# Walking a two-helix binder across a charged, patchy surface

The target is a DUF2384 domain-containing protein from *Pseudomonas*, possibly one domain of it. The binder is a 63-residue minibinder.

Target sequence: MDAVDLPRMSVPALMEYLRAADGVSVSLERYLQVFAMHPETLAARAGVTCRELSHTPESAPVQAFIRDALRVVLMLAESGSSLDRVIFCFRNEPLPAFDYRTAEELVSAGKTDHVLQFIESWLAGAQG

Starting binder: MEIQEIYEEISERIRKIFNKARDEALAKGDKKKLKLVVRINKRIMWKLFYEYQEKLRELRKKQ

The predicted pose of the binder on its target:
């Protein structure tokens, strides 16, 4: 799989890159590549076993985690930061308002709407 | 080992160490330790990220 040039990639280009062949699901392989994520970690985040992830990557819990993660990433990208920085922050930036959990951890915990509300407030000028 | 696989492995190990230290500091209510752990983790993770992105740029130039 070719290296993806995230620093120069647009949001629409990323979403098209991530689209699976069935046209409706997100490609697990491409998601793992883009997020620099080990499959075992994604299985844990989605609440499935590695076997379940390998056999049914289009399953509801896997796709729900991935779609929610992408919702947060797309909102963070409204800040104007490049996708490589946005994805890095999603995975690694500890959020003081959430006991220094990352956005990725919060999505995994079912708190996607809380994270989105926080980011929306932040983008509206509360933090710049 | 591919550069991405190395980055994935190293970053995952650092993340696990940070998460454990963060959770322990939170459980004890040790705000000073928590802020120190967070500051060190951010410095290390950003440095690793920048080095990884630089290596990816080098590979793209060869294509």
């Amino acid at each position: 799989m070719d290296a993806v040039d995230l620093p120069r990639m647009s949001v629409p280009a990323l979403m098209e890159y991530l689209r699976a062949a069935d046209g409706v699901s997100v490609s697990l392989e491409r998601y793992l590549q883009v997020f620099a994520m080990h499959p075992e970690t994604l299985a844990a985040r989605a609440g499935v076993t590695c076997r379940e992830l390998s056999h049914t990557p289009e399953s509801a819990p896997v796709q729900a985690f991935i779609r929610d993660a992408l919702r947060v990433v797309l909102m963070l990208a409204e800040s104007g930061s490049s996708l490589d920085r946005v994805i890095f922050c999603f995975r690694n930036e500890p959020l003081p308002a959430f006991d220094y959990r990352t956005a990725e951890e919060l999505v995994s915990a079912g708190k996607t709407d809380h994270v989105l509300q926080f980011i929306e407030s932040w983008l509206a000028g509360a933090q710049g | 080992m591919e550069i991405q696989e190395i980055y994935e492995e190293i970053s995952e190990r650092i993340r696990k160490i940070f998460n454990k230290a963060r959770d322990e500091a939170l459980a004890k209510g040790d705000k000073k330790k928590l802020k120190l752990v967070v500051r060190i983790n951010k410095r290390i993770m950003w440095k690793l990220f920048y080095e990884y992105q630089e290596k990816l740029r080098e590979l793209r130039k060869k294509q």

The site poses a mixed chemical problem. The target's F88, P94 and Y100 offer nonpolar or aromatic surface, but charged residues surround them: R85, R91 and R101 are positive, while D84, E93, D99 and E105 are negative. A binder must cover the first group without leaving the second badly matched. The starting design does this with two helices. In helix 1, R22 pairs with E105 and D23 with R101; in helix 2, F49 covers F88, K42 pairs with E93 and R60 pairs with D5.

Nothing here was measured: the structures are computed, and each effect was judged from a structure prediction model's confidence in the interface. Each step is compared with the reference, the best design so far, which changes only when a step is predicted to improve on it.

## 1. Q53T

Q53 sits in helix 2, where it rested against the target's D84. The substitution put a shorter polar side chain there. Per the model, Q53T probably did not alter affinity for the target, so the reference stayed as it was. T53 kept only a slight contact with D84. The likely reason is that the original contact contributed little.

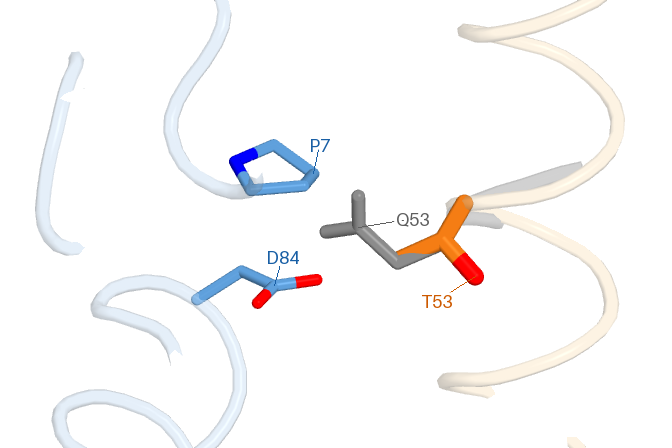
Close-up of Q53T, with the old side chain in gray, the new one in orange and the target's P7 and D84 in blue. Each close-up shows one of several predicted models, with close polar atoms joined by dashes; the description keeps to bonds found in a majority of the models.

## 2. E12P

E12, in the middle of helix 1, hydrogen-bonded to the target's T41 and lay against it. Proline replaced it. The predicted affinity of the E12P variant, set against the reference, came out far behind, and the reference was kept. The model could no longer place the binder with confidence. Proline lacks the backbone N-H that a helix uses for its own hydrogen bonds, so it probably disrupted helix 1 itself.

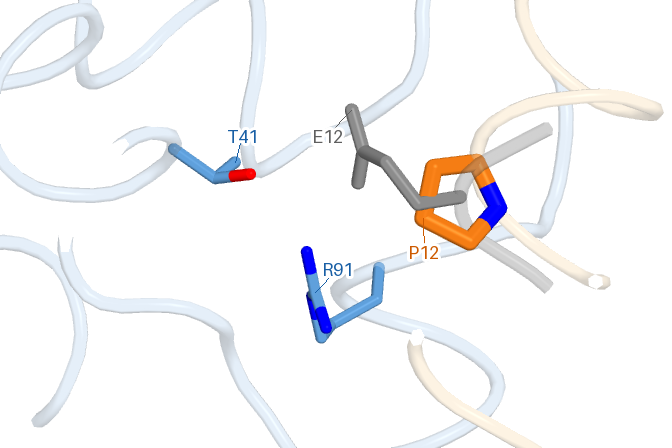
Close-up of E12P, with the target's T41 and R91.

## 3. Q4V, Y7M, E12Q and D23Q

All four positions are in helix 1. Q4 hydrogen-bonded to the backbone of the target's Q33, Y7 touched A36, E12 held T41, and D23 formed a salt bridge with R101. Logged Q4V, Y7M, E12Q and D23Q. Predicted affinity for the target: much worsened. The reference did not change.

The binder shifted. V4 met A36, M37 and H38, and M7 reached A36 and F88, but Q12 and Q23 held no lasting contact. Losing two negative charges near a target rich in arginine may have hurt, though the four substitutions cannot be separated.

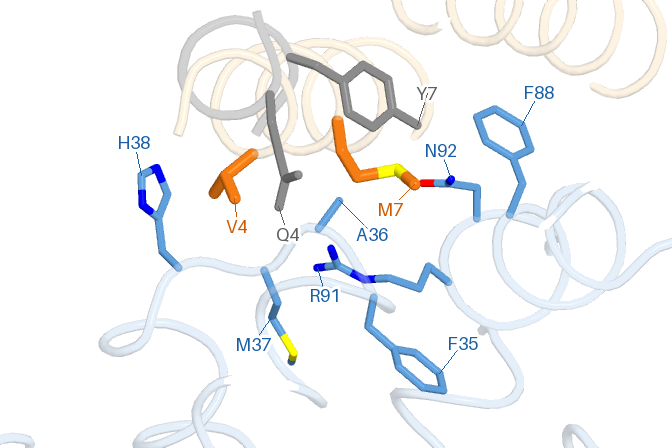
Close-up of Y7M and Q4V, with target residues including A36, M37, H38 and F88.

## 4. F18A

F18, in helix 1, lay against the target's P94. Alanine removed the ring. So here's the deal with the F18A variant: it was predicted to bind the target about the same, and the reference stayed put. A18 made no steady contact. Elsewhere W46 gained contact with R85, while M45 lost N92 and Y50 lost its packing against R85. The ring was probably not essential in this pose, where other residues also covered P94.

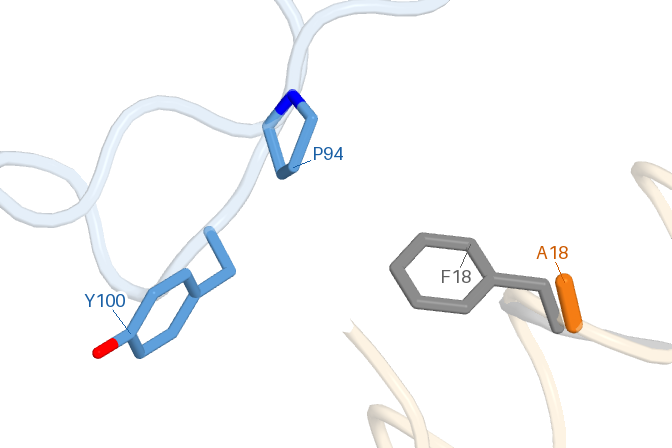
Close-up of F18A, with the target's P94 and Y100.

## 5. W46A

W46, in helix 2, covered the target's F88 and C89. Alanine cut that large side chain down to a methyl group. Record for W46A. Predicted outcome: little or no change in affinity, with the reference retained. A46 only grazed F88, and Y50 lost its contacts with R85, but E12 gained a salt bridge with R91. That new charge pair may have offset the lost surface.

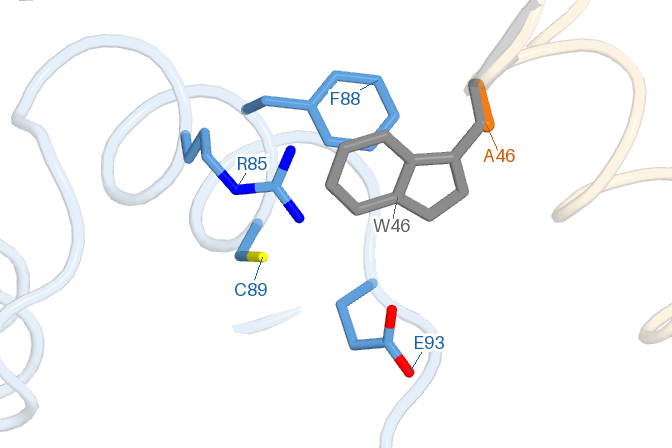
Close-up of W46A, with the target's R85, F88, C89 and E93.

## 6. W46E

The same tryptophan, still covering F88 and C89 in the reference, was next replaced by glutamate. Per the model, W46E probably boosted affinity for the target, and this variant became the new reference.

E46 itself made no steady contact. The binder shifted, so that Q4 now lay against A36, M37 and H38, while E12 lost its hydrogen bond to T41 and R15 moved away from the like-charged R91. Since W46A had made little difference, removing the tryptophan does not seem to be enough; a negative charge may suit this arginine-rich surface, though the contacts do not show it directly.

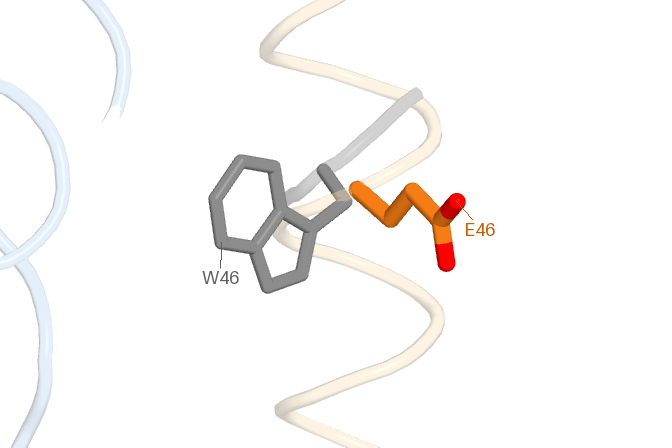
Close-up of W46E, with the old binder laid onto the new pose and no target residue close enough to be drawn.

## 7. M1S

M1 lies in the loop before helix 1 and had no steady target contact. Serine made it smaller and polar. The predicted affinity of the M1S variant, set against the reference, came out behind, so the reference was unchanged. S1 came just within reach of the target's own M1. The binder shifted: Q4 exchanged A36, M37 and H38 for a hydrogen bond to the backbone of Q33, E8 met A36, and E12 regained T41. These contacts do not clearly explain the loss.

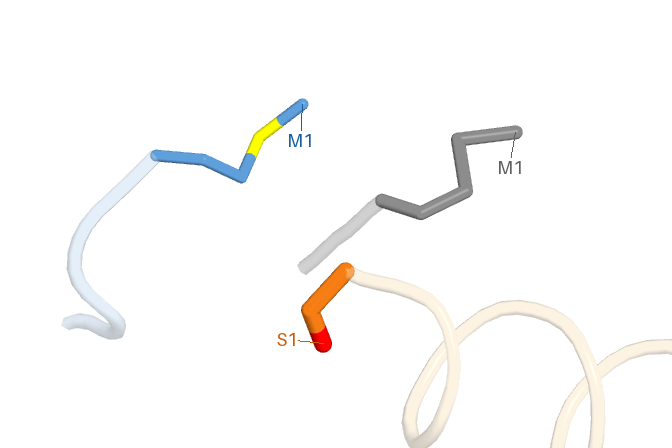
Close-up of M1S, with the old binder laid onto the new pose and the target's M1.

## 8. I10A, A21L, F49L and Q53L

In helix 1, I10 covered the target's F88 and A21 touched nothing steadily. In helix 2, F49 covered D84, R85 and F88, and Q53 now hydrogen-bonded to D84. Logged I10A, A21L, F49L and Q53L. Predicted affinity for the target: much worsened. The reference was kept.

A10 and L21 had no steady contact, L49 kept only F88, and L53 lay against D84. Leucine cannot hydrogen-bond to D84 through its side chain, which may be part of the cost, but the four changes came together.

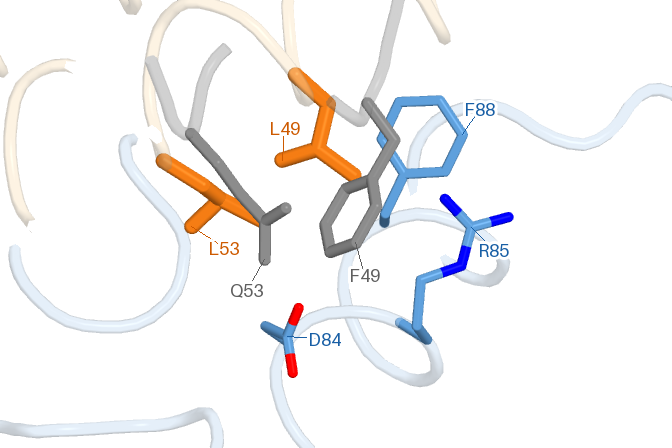
Close-up of F49L and Q53L, with the target's D84, R85 and F88.

## 9. E12D

In the reference's shifted pose, E12 of helix 1 had no steady target contact. Aspartate kept the charge on a shorter side chain. So here's the deal with the E12D variant: it was predicted to bind the target about the same, and the reference stood. D12 also made no steady contact, while I3 gained A36. A like-for-like charge at a position without a partner plausibly changes little.

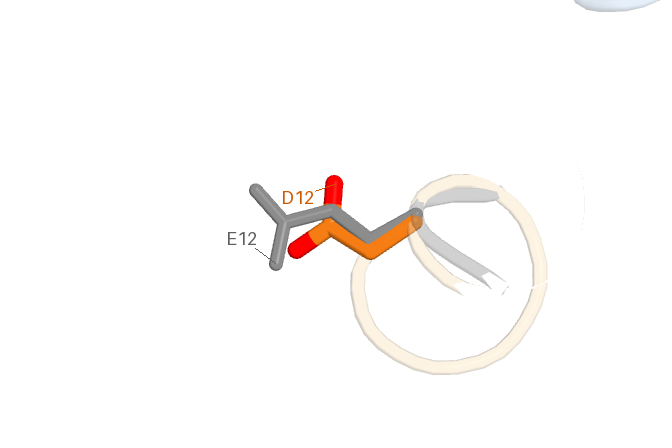
Close-up of E12D, with no target residue close enough to be drawn.

## 10. E8A

E8, in helix 1, made only slight contact with the target's H38. Alanine removed its charge and most of its length. Record for E8A. Predicted outcome: loss of affinity, leaving the reference in place. A8 met A36, and E12 gained both T41 and a salt bridge with R91, but the binder shifted and Q4 lost A36, M37 and H38. Losing that Q4 packing may have outweighed the gains.

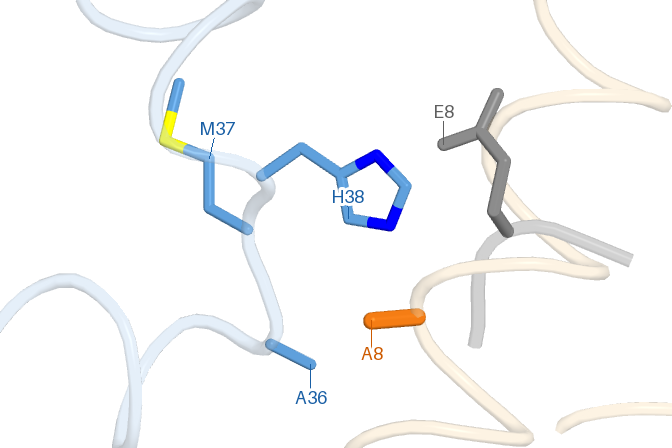
Close-up of E8A, with the target's A36, M37 and H38.

## 11. Q4S, F18S, L34K and L48I

In helix 1, Q4 lay against the target's A36, M37 and H38, and F18 against P94 and Y100. In helix 2, L34 covered Y100 and L48 lightly met F88. Per the model, this set probably lowered affinity for the target by a wide margin, and the reference held. No reliable placement emerged, so there are no new contacts to read. Two nonpolar side chains near P94 and Y100 had become polar or charged, a plausible but unisolated cause.

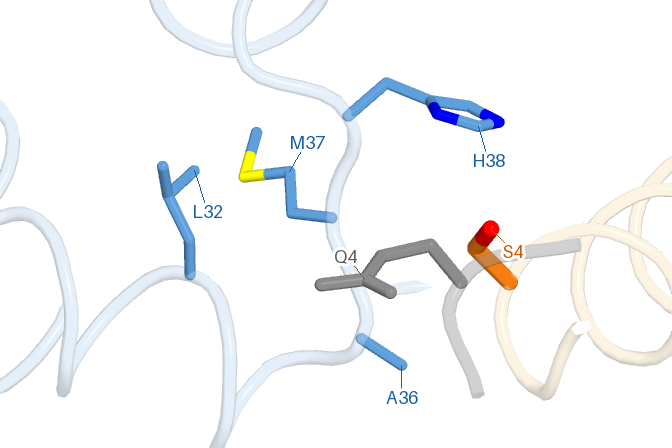
Close-up of Q4S, with the target's L32, A36, M37 and H38.

## 12. Q4T, F18Y, K35L and Y50D

Q4 and F18 had the contacts just described. In helix 2, K35 touched nothing steadily and Y50 hydrogen-bonded to the target's R85. The predicted affinity of this four-substitution variant, set against the reference, came out far behind, so the reference remained. Again the model found no dependable pose. With no contacts to compare, the cause cannot be assigned.

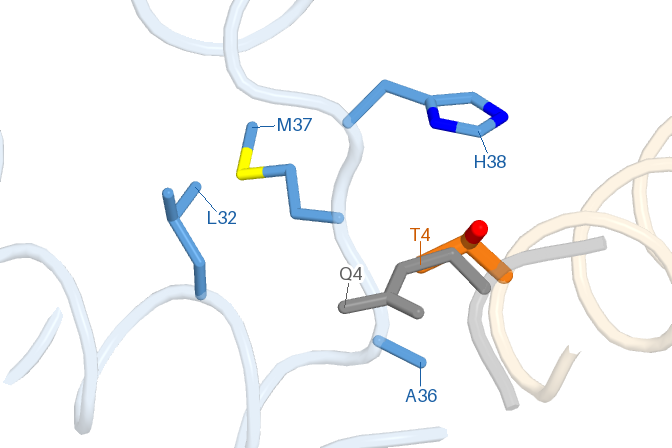
Close-up of Q4T, with the target's L32, A36, M37 and H38.

## 13. Y7F, I14L, V38I and Q53H

In helix 1, Y7 touched the target's A36, F88 and R91 and hydrogen-bonded to N92, while I14 covered F88 and N92. In helix 2, V38 met P96 and Q53 hydrogen-bonded to D84. Logged Y7F, I14L, V38I and Q53H. Predicted affinity for the target: much worsened. The reference carried on.

F7 kept A36 and F88, L14 lost its contacts, I38 moved to P94 and Y100, and H53 rested on D84. Phenylalanine lacks tyrosine's hydroxyl, so the bond to N92 was gone; that may have contributed.

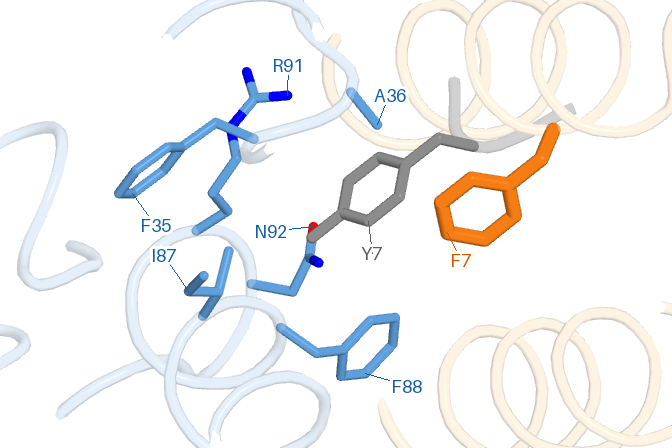
Close-up of Y7F, with target residues including A36, F88, R91 and N92.

## 14. E5L, I10R, L34A and V38Y

In helix 1, E5 brushed the target's H38 and I10 covered F88. In helix 2, L34 covered Y100 and V38 met P96. So here's the deal with this variant: it was predicted to bind the target much worse, and the reference survived.

L5 and R10 had no steady contact, A34 still met Y100, and Y38 spanned P94, P96 and Y100. I10R replaced a nonpolar side chain facing F88 with a positive one in an arginine-rich area, a possible but unisolated cause.

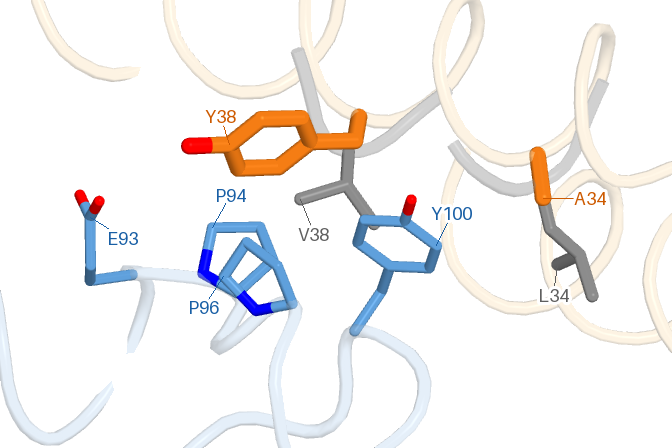
Close-up of V38Y and L34A, with the old binder laid onto the new pose and the target's E93, P94, P96 and Y100.

## 15. E8A, I40E, N41F and R57E

E8, in helix 1, lightly met the target's H38. In helix 2, N41 touched P94, while I40 and R57 had no steady contact. Record for this set. Predicted outcome: gain of affinity, making it the new reference.

A8 grazed A36, M37 and H38, and E40 touched nothing steadily. F41 covered both N92 and P94, and E57 formed a salt bridge with R8 despite lying near the like-charged D5. E12 also paired with R91. The larger aromatic at 41 and the new charge pair at 57 are plausible contributors, but none of the four was isolated here.

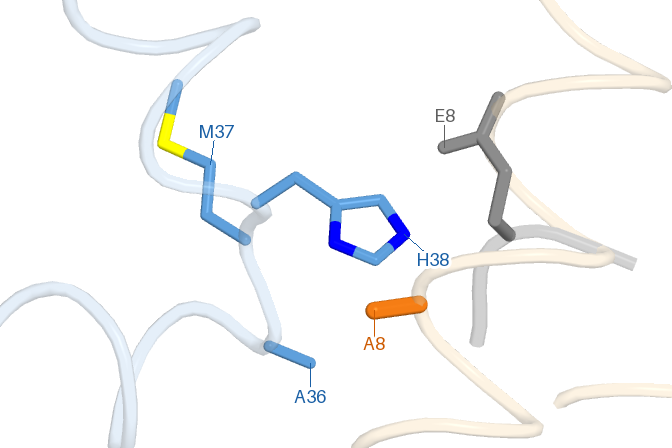
Close-up of E8A, with the target's A36, M37 and H38.

## 16. F18Y

F18 lay against the target's P94. Tyrosine kept the ring and added a hydroxyl. Per the model, F18Y probably did not alter affinity for the target, so the reference was retained. Y18 kept P94 and hydrogen-bonded to the backbone of Y100; E9 met H38 and E12 paired with R45. The extra polar contact may have added little overall.

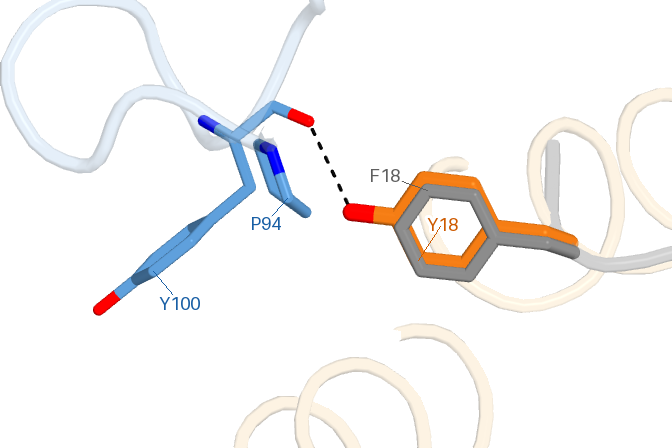
Close-up of F18Y, with the target's P94 and Y100.

## 17. Y7A, E9Q, R15N and M45R

In helix 1, Y7 touched the target's A36, E9 brushed H38, and R15 hydrogen-bonded to N92 beside the like-charged R91. In helix 2, M45 covered F88. The predicted affinity of this variant, set against the reference, came out far behind, and the reference was not replaced.

A7 kept only a trace of A36, Q9 lost its contact, and N15 kept N92. R45 reached F88, N92 and P94 and hydrogen-bonded to the backbone of N92, yet Q4, F41 and K42 each lost contacts. More contacts for one side chain evidently did not rescue the set; its added positive charge near R91 may have counted against it.

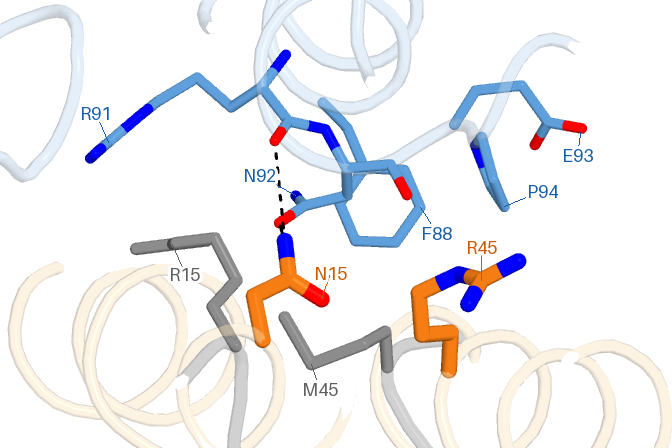
Close-up of M45R and R15N, with the target's F88, R91, N92, E93 and P94.

## The final design

The best design overall was the one from step 15, predicted to be far better than the start. It carries E8A, I40E, N41F, W46E and R57E.

Final binder: MEIQEIYAEISERIRKIFNKARDEALAKGDKKKLKLVVREFKRIMEKLFYEYQEKLEELRKKQ

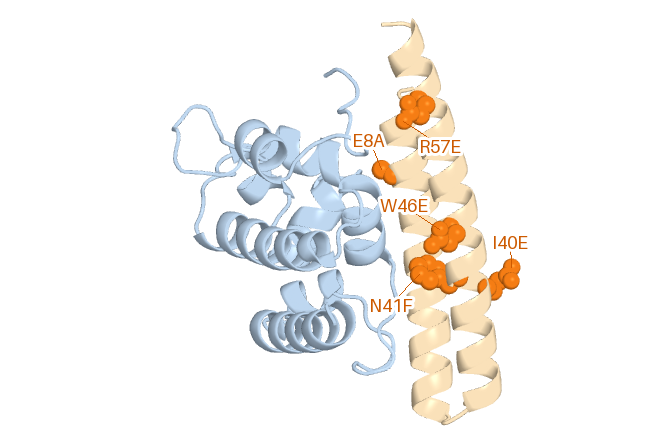
The whole final complex, with the target in pale blue, the binder in pale orange and the side chains that differ from the start as orange spheres.

## What this target wants from a binder

The predictions favor a binder that answers the target's charges while covering its nonpolar patches. Position 46 gives the clearest lesson: tryptophan and alanine scored alike, and glutamate did better. In the final model E46 pairs with R85 and touches F88.

Around F88, P94 and Y100, the final model uses nonpolar side chains at 34, 38, 41, 45 and 49. F41 and E57 arrived in a favorable set, so their separate worth is unproven. Position 18 looks permissive, since alanine and tyrosine were each tolerated alone. R22, K42 and R60 pair with E105, E93 and D5, but were never varied.

Q4 and Y7 deserve caution: every replacement tried there belonged to a set predicted to be far worse, so the blame is shared. At position 12, an acid can meet R91, and aspartate was tolerated when the site had no partner. Position 8 depends on context, as E8A was unfavorable alone but part of a favorable set.

What to avoid most clearly is proline within helix 1. More tentatively, avoid new positive charge near R85 and R91, and polar replacements for the nonpolar side chains facing P94 and Y100.